# Nanobody mutants against a polymerase nucleotidyl transferase domain-containing protein

The nanobody covered the N-terminal segment and first helix of its target, a polymerase nucleotidyl transferase domain-containing protein from Cyanophyceae, together with the C-terminal tail and a nearby loop.

Target sequence: MAQLQTLMPILQEFRQELAKFYGNRLVKLILFGSQARGNANEDSDIDIMVVLKGPISPGDEVIRMADIATQLDLKYNTFISLIPIADEDFVHRQTPLMDNIRREGIVL

Starting nanobody: QLQLVESGGGLVQAGGSLRLSCTASGSTYGMGWFRQGPGKEREFVAVINVSNGITYYVDSVKGRFTISRDNAKNTLYLQMNSLKSEDTAVYYCAAEDPNTDRPIYWGKGTRVTVSS

Here is the predicted structure of the unmutated complex.
């Protein structure tokens, strides 16, 4: 796992770049998965849920963010994994994955 | 096993100030503050790099909160100024301990309530 003191600055940079790109559409970013639980290793992905004002097409949003994520991955030797979600779905969707993210996730 | 003990929380009026403390039972690497407001997800607040003292903050607290560390006392501080009602939360100290299977330890939290 990336160290707390190393990981958080990287994620703040990512948030800032996405905020420039999306403006008011960016509702929040949530770190989840093994990094949020504290049991990641050096090779673990950095799992990020990107909550956007919607509606959205998740595949299109991943393509739109790809250059920003790739630039950070190259700069820091990380593997950022993105899940875009509409804000309405984030608030209302009742799945085991969403319950875990609401319980374990860290808003950036 | 690393233990973290937070203190300094309480009830304060909007515009007021509090200083939170977190004492670690041993040496740490990075340390930081997180918070969880009522009905909200836990969010990052601030982190300090123990090697070089460089700090990072979530945008909503920049200019109002200051993270610092007293290396001699193994104590992390969060000076919170110009408090707003949205700062109401349980504040958690977090620290890295590379000497165990658990890379991040969490304190039990200290409650901060900001009244209007």
């Amino acid at each position: 796992m990336a160290q707390l003191q190393t990981l958080m600055p990287i994620l703040q940079e990512f948030r800032q770049e996405l905020a420039k790109f999306y403006g008011n559409r960016l509702v929040k970013l949530i770190l989840f998965g093994s990094q949020a639980r504290g049991n990641a290793n050096e090779d673990s992905d950095i799992d990020i849920m990107v909550v956007l004002k919607g509606p959205i097409s998740p595949g299109d949003e991943v393509i739109r963010m790809a250059d920003i994520a790739t630039q950070l991955d190259l700069k820091y030797n990380t593997f950022i994994s993105l899940i875009p979600i509409a804000d309405e779905d984030f608030v209302h969707r009742q799945t085991p994955l969403m319950d875990n993210i609401r319980r374990e996730g860290i808003v950036l | 096993q690393l233990q973290l003990v937070e203190s300094g929380g309480g009830l304060v009026q909007a515009g007021g100030s509090l200083r939170l403390s977190c004492t670690a039972s041993g040496s740490t690497y990075g340390m930081g503050w997180f918070r969880q407001g009522p009905g909200k997800e836990r969010e990052f607040v601030a982190v300090i790099n123990v090697s070089n003292g460089i700090t990072y903050y979530v945008d909503s607290v920049k200019g109002r909160f200051t993270i610092s560390r007293d290396n001699a006392k193994n104590t992390l501080y969060l000076q919170m100024n110009s408090l707003k009602s949205e700062d109401t939360a349980v504040y958690y100290c977090a620290a890295e301990d590379p000497n165990t299977d658990r890379p991040i330890y969490w304190g039990k939290g200290t409650r901060v309530t900001v009244s209007s």

Numbering runs sequentially along each chain and follows no antibody scheme. At the start, binder Phe34 lay against target Leu4, Met8 and Ile106, while binder Arg42 and Phe44 paired their backbones with target Val107. Binder Glu41 and Asp59 formed salt bridges with target Lys28 and Arg15, respectively.

All structures and binding changes here were computed by a model assessing predicted interfaces, and none was measured. Each mutant was made from, and compared with, the template, meaning the best design so far.

## 1. Tyr29Thr and Asn49Ser

Tyr29Thr in CDR1 with Asn49Ser in CDR2 was predicted to weaken binding. Tyr29 had grazed target Gln3 and Gln5, and Asn49 had rested against Gln5. The shorter side chains may have left that glutamine less covered, but the mutant gave no reliable pose to check.

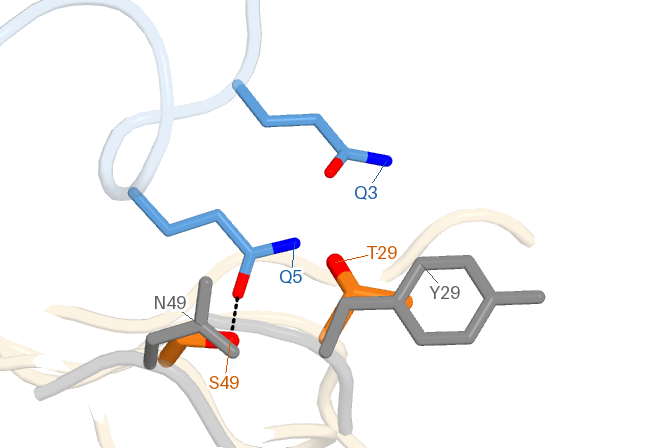
Tyr29Thr and Asn49Ser, with old side chains in gray, new ones in orange, and target Gln3 and Gln5 in blue. Only one of the repeated predictions is pictured each time, with dashes for its possible hydrogen bonds; the text follows the consensus of the predictions, so the two can differ.

## 2. Gly32Trp and Val50Thr

Combining Gly32Trp with Val50Thr weakened predicted binding, and the nanobody's placement became uncertain. Gly32, at the end of CDR1, had lightly touched target Leu4, and Val50 had made a backbone hydrogen bond to target Gln5. An indole might crowd the leucine, although neither mutation was tested alone.

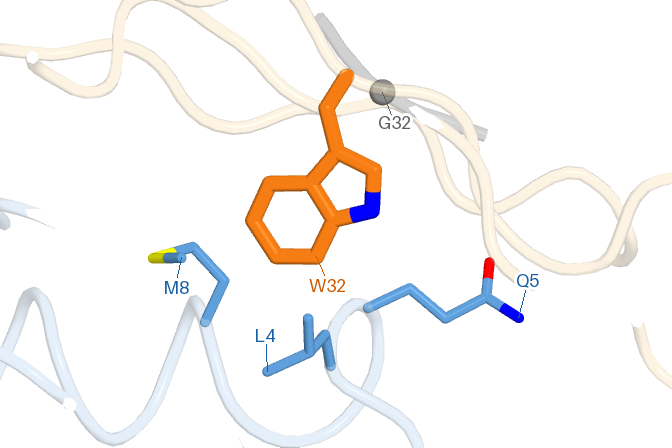
Gly32Trp with target Leu4, Gln5 and Met8.

## 3. Tyr56Asn and Pro103Ile

Tyr56Asn, just past CDR2, with Pro103Ile in CDR3 was predicted to strengthen binding, and this mutant became the template. Asn56 kept tyrosine's contact with target Pro9 and added Gln12, whereas Ile103 only brushed target Gly38, against which proline had packed. Binder Glu96 also reached target Ala2. Removing proline may have let CDR3 settle differently, but the contributions could not be separated.

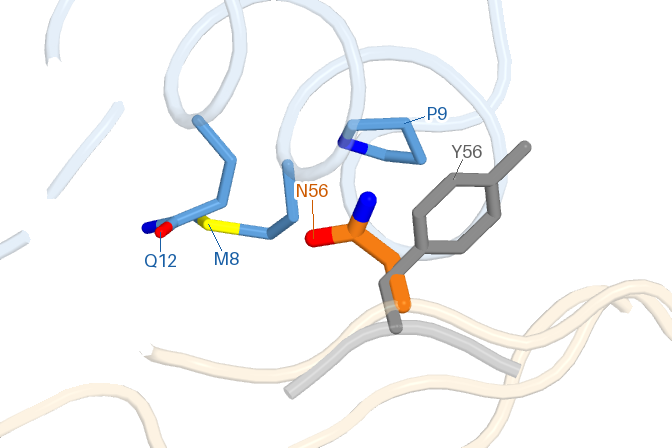
Tyr56Asn beside target Met8, Pro9 and Gln12.

## 4. Gly30His and Glu96Trp

Predicted binding weakened sharply with Gly30His in CDR1 and Glu96Trp in CDR3. Gly30 had skimmed target Leu4 and Gln5. Glu96 had packed along target Ala2 to Leu4 and hydrogen-bonded to the Gln3 and Leu4 backbone. No dependable pose emerged, perhaps because tryptophan cannot accept hydrogen bonds as a carboxylate does, or because both mutations added bulk.

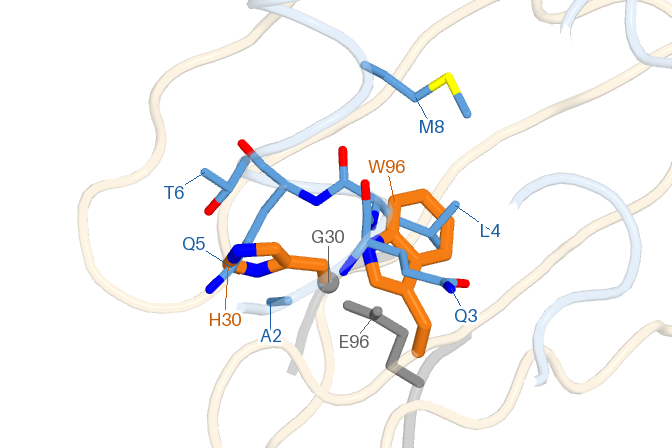
Glu96Trp and Gly30His laid onto the template's pose, with target Ala2 through Thr6 and Met8.

## 5. Val47Ser

Val47Ser alone was predicted to weaken binding greatly. Val47, on the strand entering CDR2, had touched target Leu4, Met8 and Pro9. The mutant could not be placed reliably, suggesting that a small hydroxyl side chain was a poor cover for this hydrophobic patch.

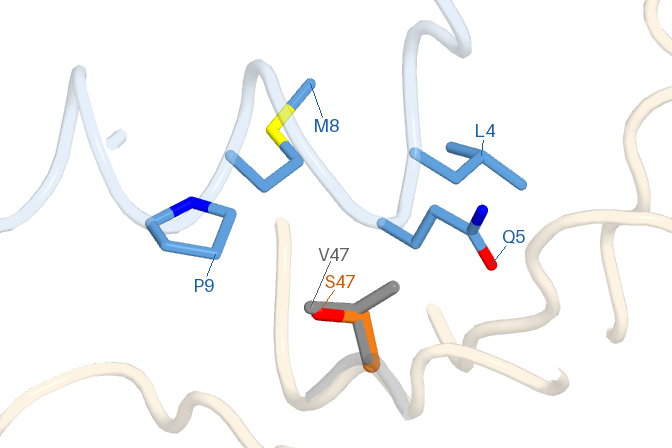
Val47Ser laid onto the template's pose, with target Leu4, Gln5, Met8 and Pro9.

## 6. Asn56Tyr and Glu96Asp

The reversion Asn56Tyr, together with Glu96Asp, strengthened predicted binding, and both were carried forward alongside Ile103. Tyr56 kept target Pro9 but lost Gln12, and binder Val47 lost Pro9. Asp96 stopped packing against target Gln3 yet retained the hydrogen bonds to the Gln3 and Leu4 backbone. These contacts did not explain the gain, though a shorter carboxylate side chain may hold those bonds with less loss of freedom.

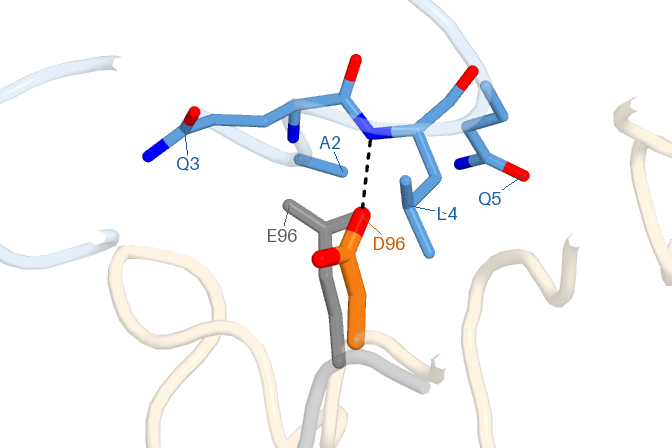
Glu96Asp with target Ala2, Gln3, Leu4 and Gln5.

## 7. Asp96Asn

Asp96Asn was predicted to weaken binding substantially. Asparagine kept the hydrogen bond to target Leu4's backbone, lost the one to Gln3, and packed against Gln3 instead of Ala2 and Leu4. Binder Ile104 shifted from target Gln3 to Leu4. Since size hardly changed, the charge and paired acceptor oxygens of aspartate probably mattered.

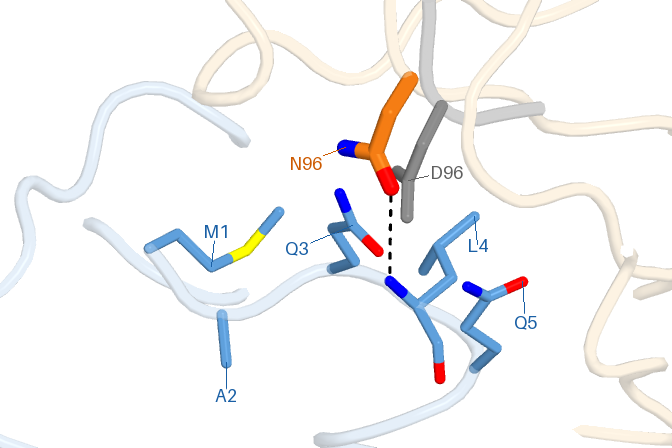
Asp96Asn with target Met1 through Gln5.

## 8. Asp96Glu and Ile103Tyr

With Asp96Glu and Ile103Tyr, modelled binding was far weaker and the pose unresolved. In the template, Asp96 had held the target's N-terminal backbone, and Ile103 had shared a main-chain hydrogen bond with target Gly38. Enlarging either residue could have displaced CDR3.

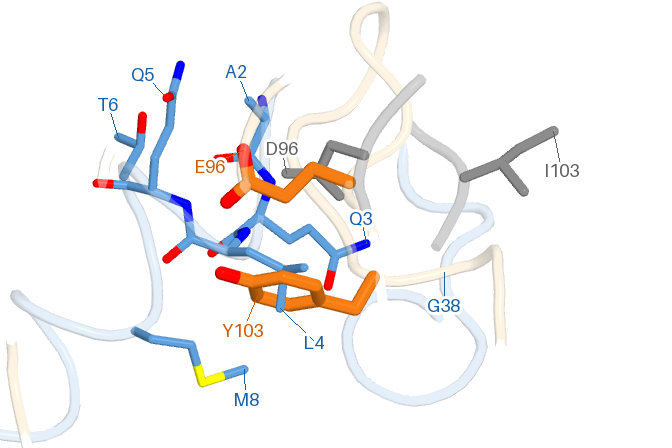
Asp96Glu and Ile103Tyr laid onto the template's pose, with target Ala2 through Thr6, Met8 and Gly38.

## 9. Val47Ala and Asp96Ser

Val47Ala plus Asp96Ser was predicted to weaken binding severely. Both original residues had contacted target Leu4, and the mutant had no trustworthy placement. Alanine offers less hydrophobic surface and serine lacks the carboxylate, so either loss could have contributed.

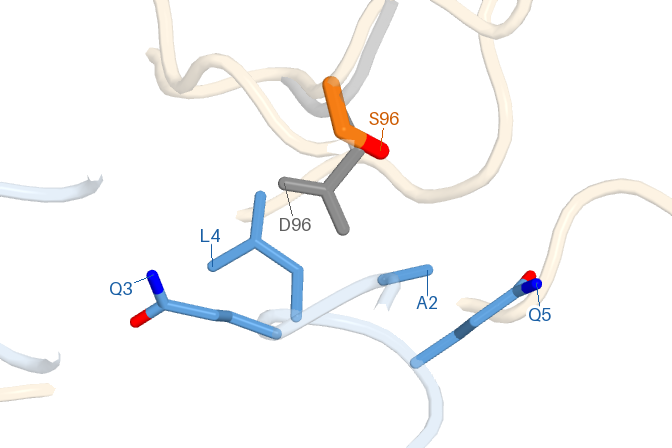
Asp96Ser laid onto the template's pose, with target Ala2 through Gln5.

## 10. Asp96Trp

On its own, Asp96Trp greatly weakened predicted binding. No convincing complex was modelled. The indole was probably too large for aspartate's place beside target Ala2 and Leu4, and unable to reproduce its hydrogen bonds to the backbone.

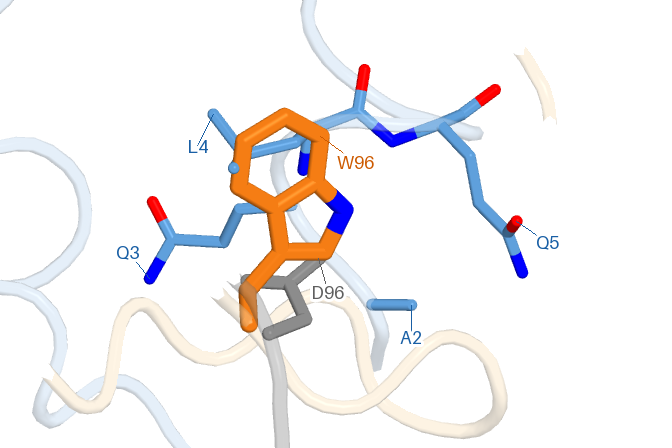
Asp96Trp laid onto the template's pose, near target Ala2 through Gln5.

## 11. Arg102Tyr

Arg102Tyr in CDR3 was predicted to strengthen binding and entered the template. Arginine had lain against target Ala40 and Asn41. Tyrosine kept both, added Met1 and Glu42, and hydrogen-bonded to the backbone of each new partner. Binder Asp96 and Asp101 gained bonds to the backbone of target Gln5 and Met1, respectively, while binder Ile103 lost its bond with target Gly38. The rigid ring seemed to bridge the target's N-terminus and neighboring loop.

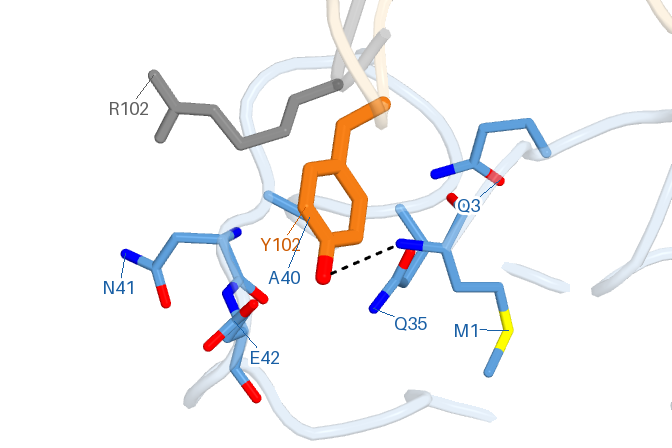
Arg102Tyr with target Met1, Gln3, Gln35, Ala40, Asn41 and Glu42.

## 12. Gly30Met and Asp96Leu

Computed binding became much weaker with Gly30Met and Asp96Leu. Gly30's backbone had bonded to target Gln5, and Asp96 to the backbone of target Gln3 through Gln5. The mutant adopted another pose, with Met30 against target Asp67 and Leu96 against target Arg64. Two nonpolar replacements apparently fitted the original polar contacts poorly.

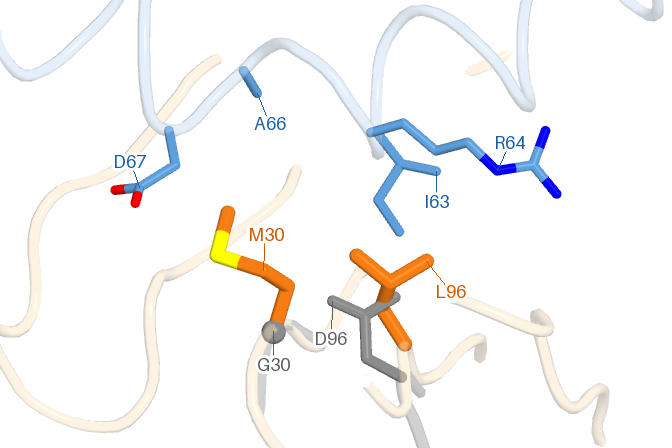
Asp96Leu and Gly30Met, with the old binder laid onto the new pose, near target Ile63, Arg64, Ala66 and Asp67.

## 13. Ala94Phe

Ala94Phe, at the base of CDR3, was predicted to weaken binding markedly. Phenylalanine packed against target Leu4, which alanine had only grazed, but binder Val47 lost that leucine. Binder Asp96 lost target Ala2, and binder Glu41 lost target Arg102. New contacts with target Gln3 and Gln5 did not compensate, suggesting that the ring had pushed the interface out of register.

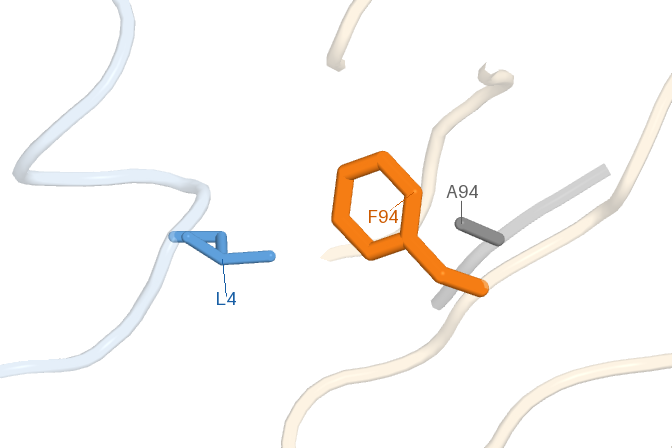
Ala94Phe beside target Leu4.

## 14. Asp96Glu

Tested alone, Asp96Glu was predicted to weaken binding strongly. Glutamate retained the bonds to the backbone of target Gln3 and Leu4 and added packing on Gln3, but lost the Gln5 bond. Binder Asp101 let go of target Met1, and Tyr102 of target Ala40, although binder Ile104 reached target Gly38. With charge unchanged, the extra methylene probably shifted CDR3, supporting aspartate as a contributor in mutant 6.

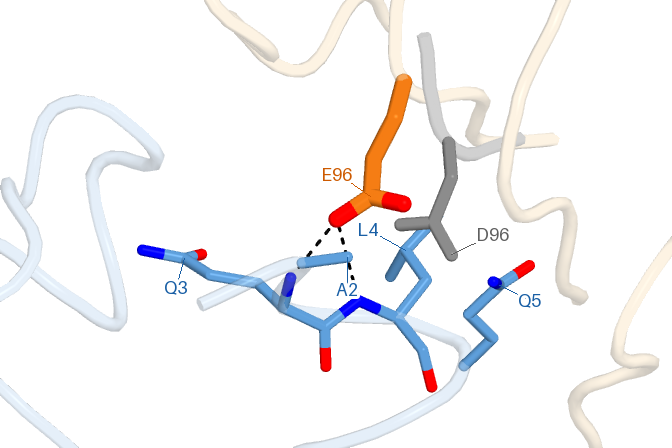
Asp96Glu with target Ala2 through Gln5.

## 15. Asn49Asp and Tyr102Arg

Asn49Asp with the reversion Tyr102Arg left predicted binding far weaker. Position 49 still touched target Gln5. Binder Arg102 kept target Met1 and Asn41 and added Gln3, but gave up Ala40 and Glu42. The bonds that binder Asp96 and Asp101 had gained in mutant 11 disappeared, while binder Ile104 gained one with target Gly38. Losing tyrosine probably mattered, but the effect of the new charge at 49 remained unknown.

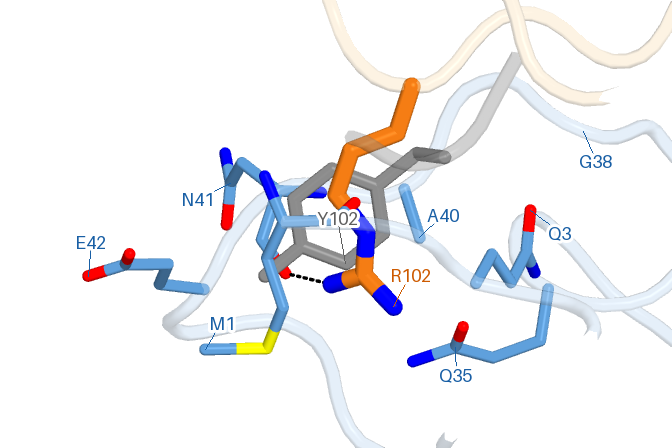
Tyr102Arg with target Met1, Gln3, Gln35, Gly38 and Ala40 through Glu42.

## 16. Val50Leu

Val50Leu in CDR2 was predicted to strengthen binding and was kept. Valine had marginally touched target Gln5, whereas leucine made no persistent contact with the target. However, binder Ser51 and the backbone of binder Tyr29 gained hydrogen bonds to Gln5, so the benefit may have come indirectly, through loop shape.

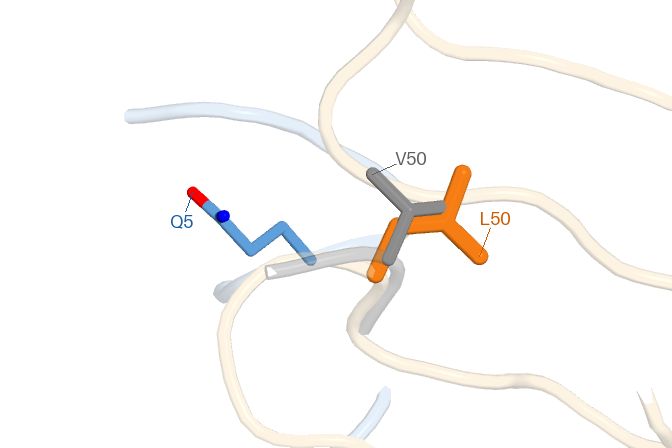
Val50Leu with target Gln5.

## The resulting design

Mutant 16 was the best overall, carrying Val50Leu, Glu96Asp, Arg102Tyr and Pro103Ile. Its interface was modelled with confidence, and its predicted binding was far stronger than the starting nanobody's.

Final nanobody: QLQLVESGGGLVQAGGSLRLSCTASGSTYGMGWFRQGPGKEREFVAVINLSNGITYYVDSVKGRFTISRDNAKNTLYLQMNSLKSEDTAVYYCAADDPNTDYIIYWGKGTRVTVSS

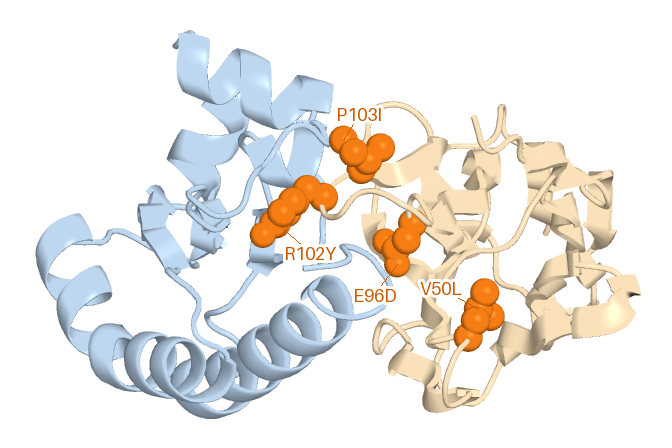
The final complex, with the target pale blue, the binder pale orange, and side chains differing from the start as orange spheres.

## What this target wants from a binder

The predictions favored a short carboxylate at binder position 96, facing the backbone of target Gln3 to Gln5, and tyrosine at 102, spanning target Met1 and the Ala40 to Glu42 loop. Around target Leu4, they favored hydrophobic valine at binder position 47 and small alanine at 94. Leucine at 50 seemed to help indirectly, while Ile103 was never assessed alone. Binder Phe34 and Phe44, the backbone pairing with target Val107, and both salt bridges featured in the starting and final interfaces but went untested.

The predictions disfavored lengthening or neutralizing Asp96, making position 47 small and polar, and putting a large ring at 94. Bulky replacements for binder Gly30 and Gly32 also looked unfavorable, though only in double mutants.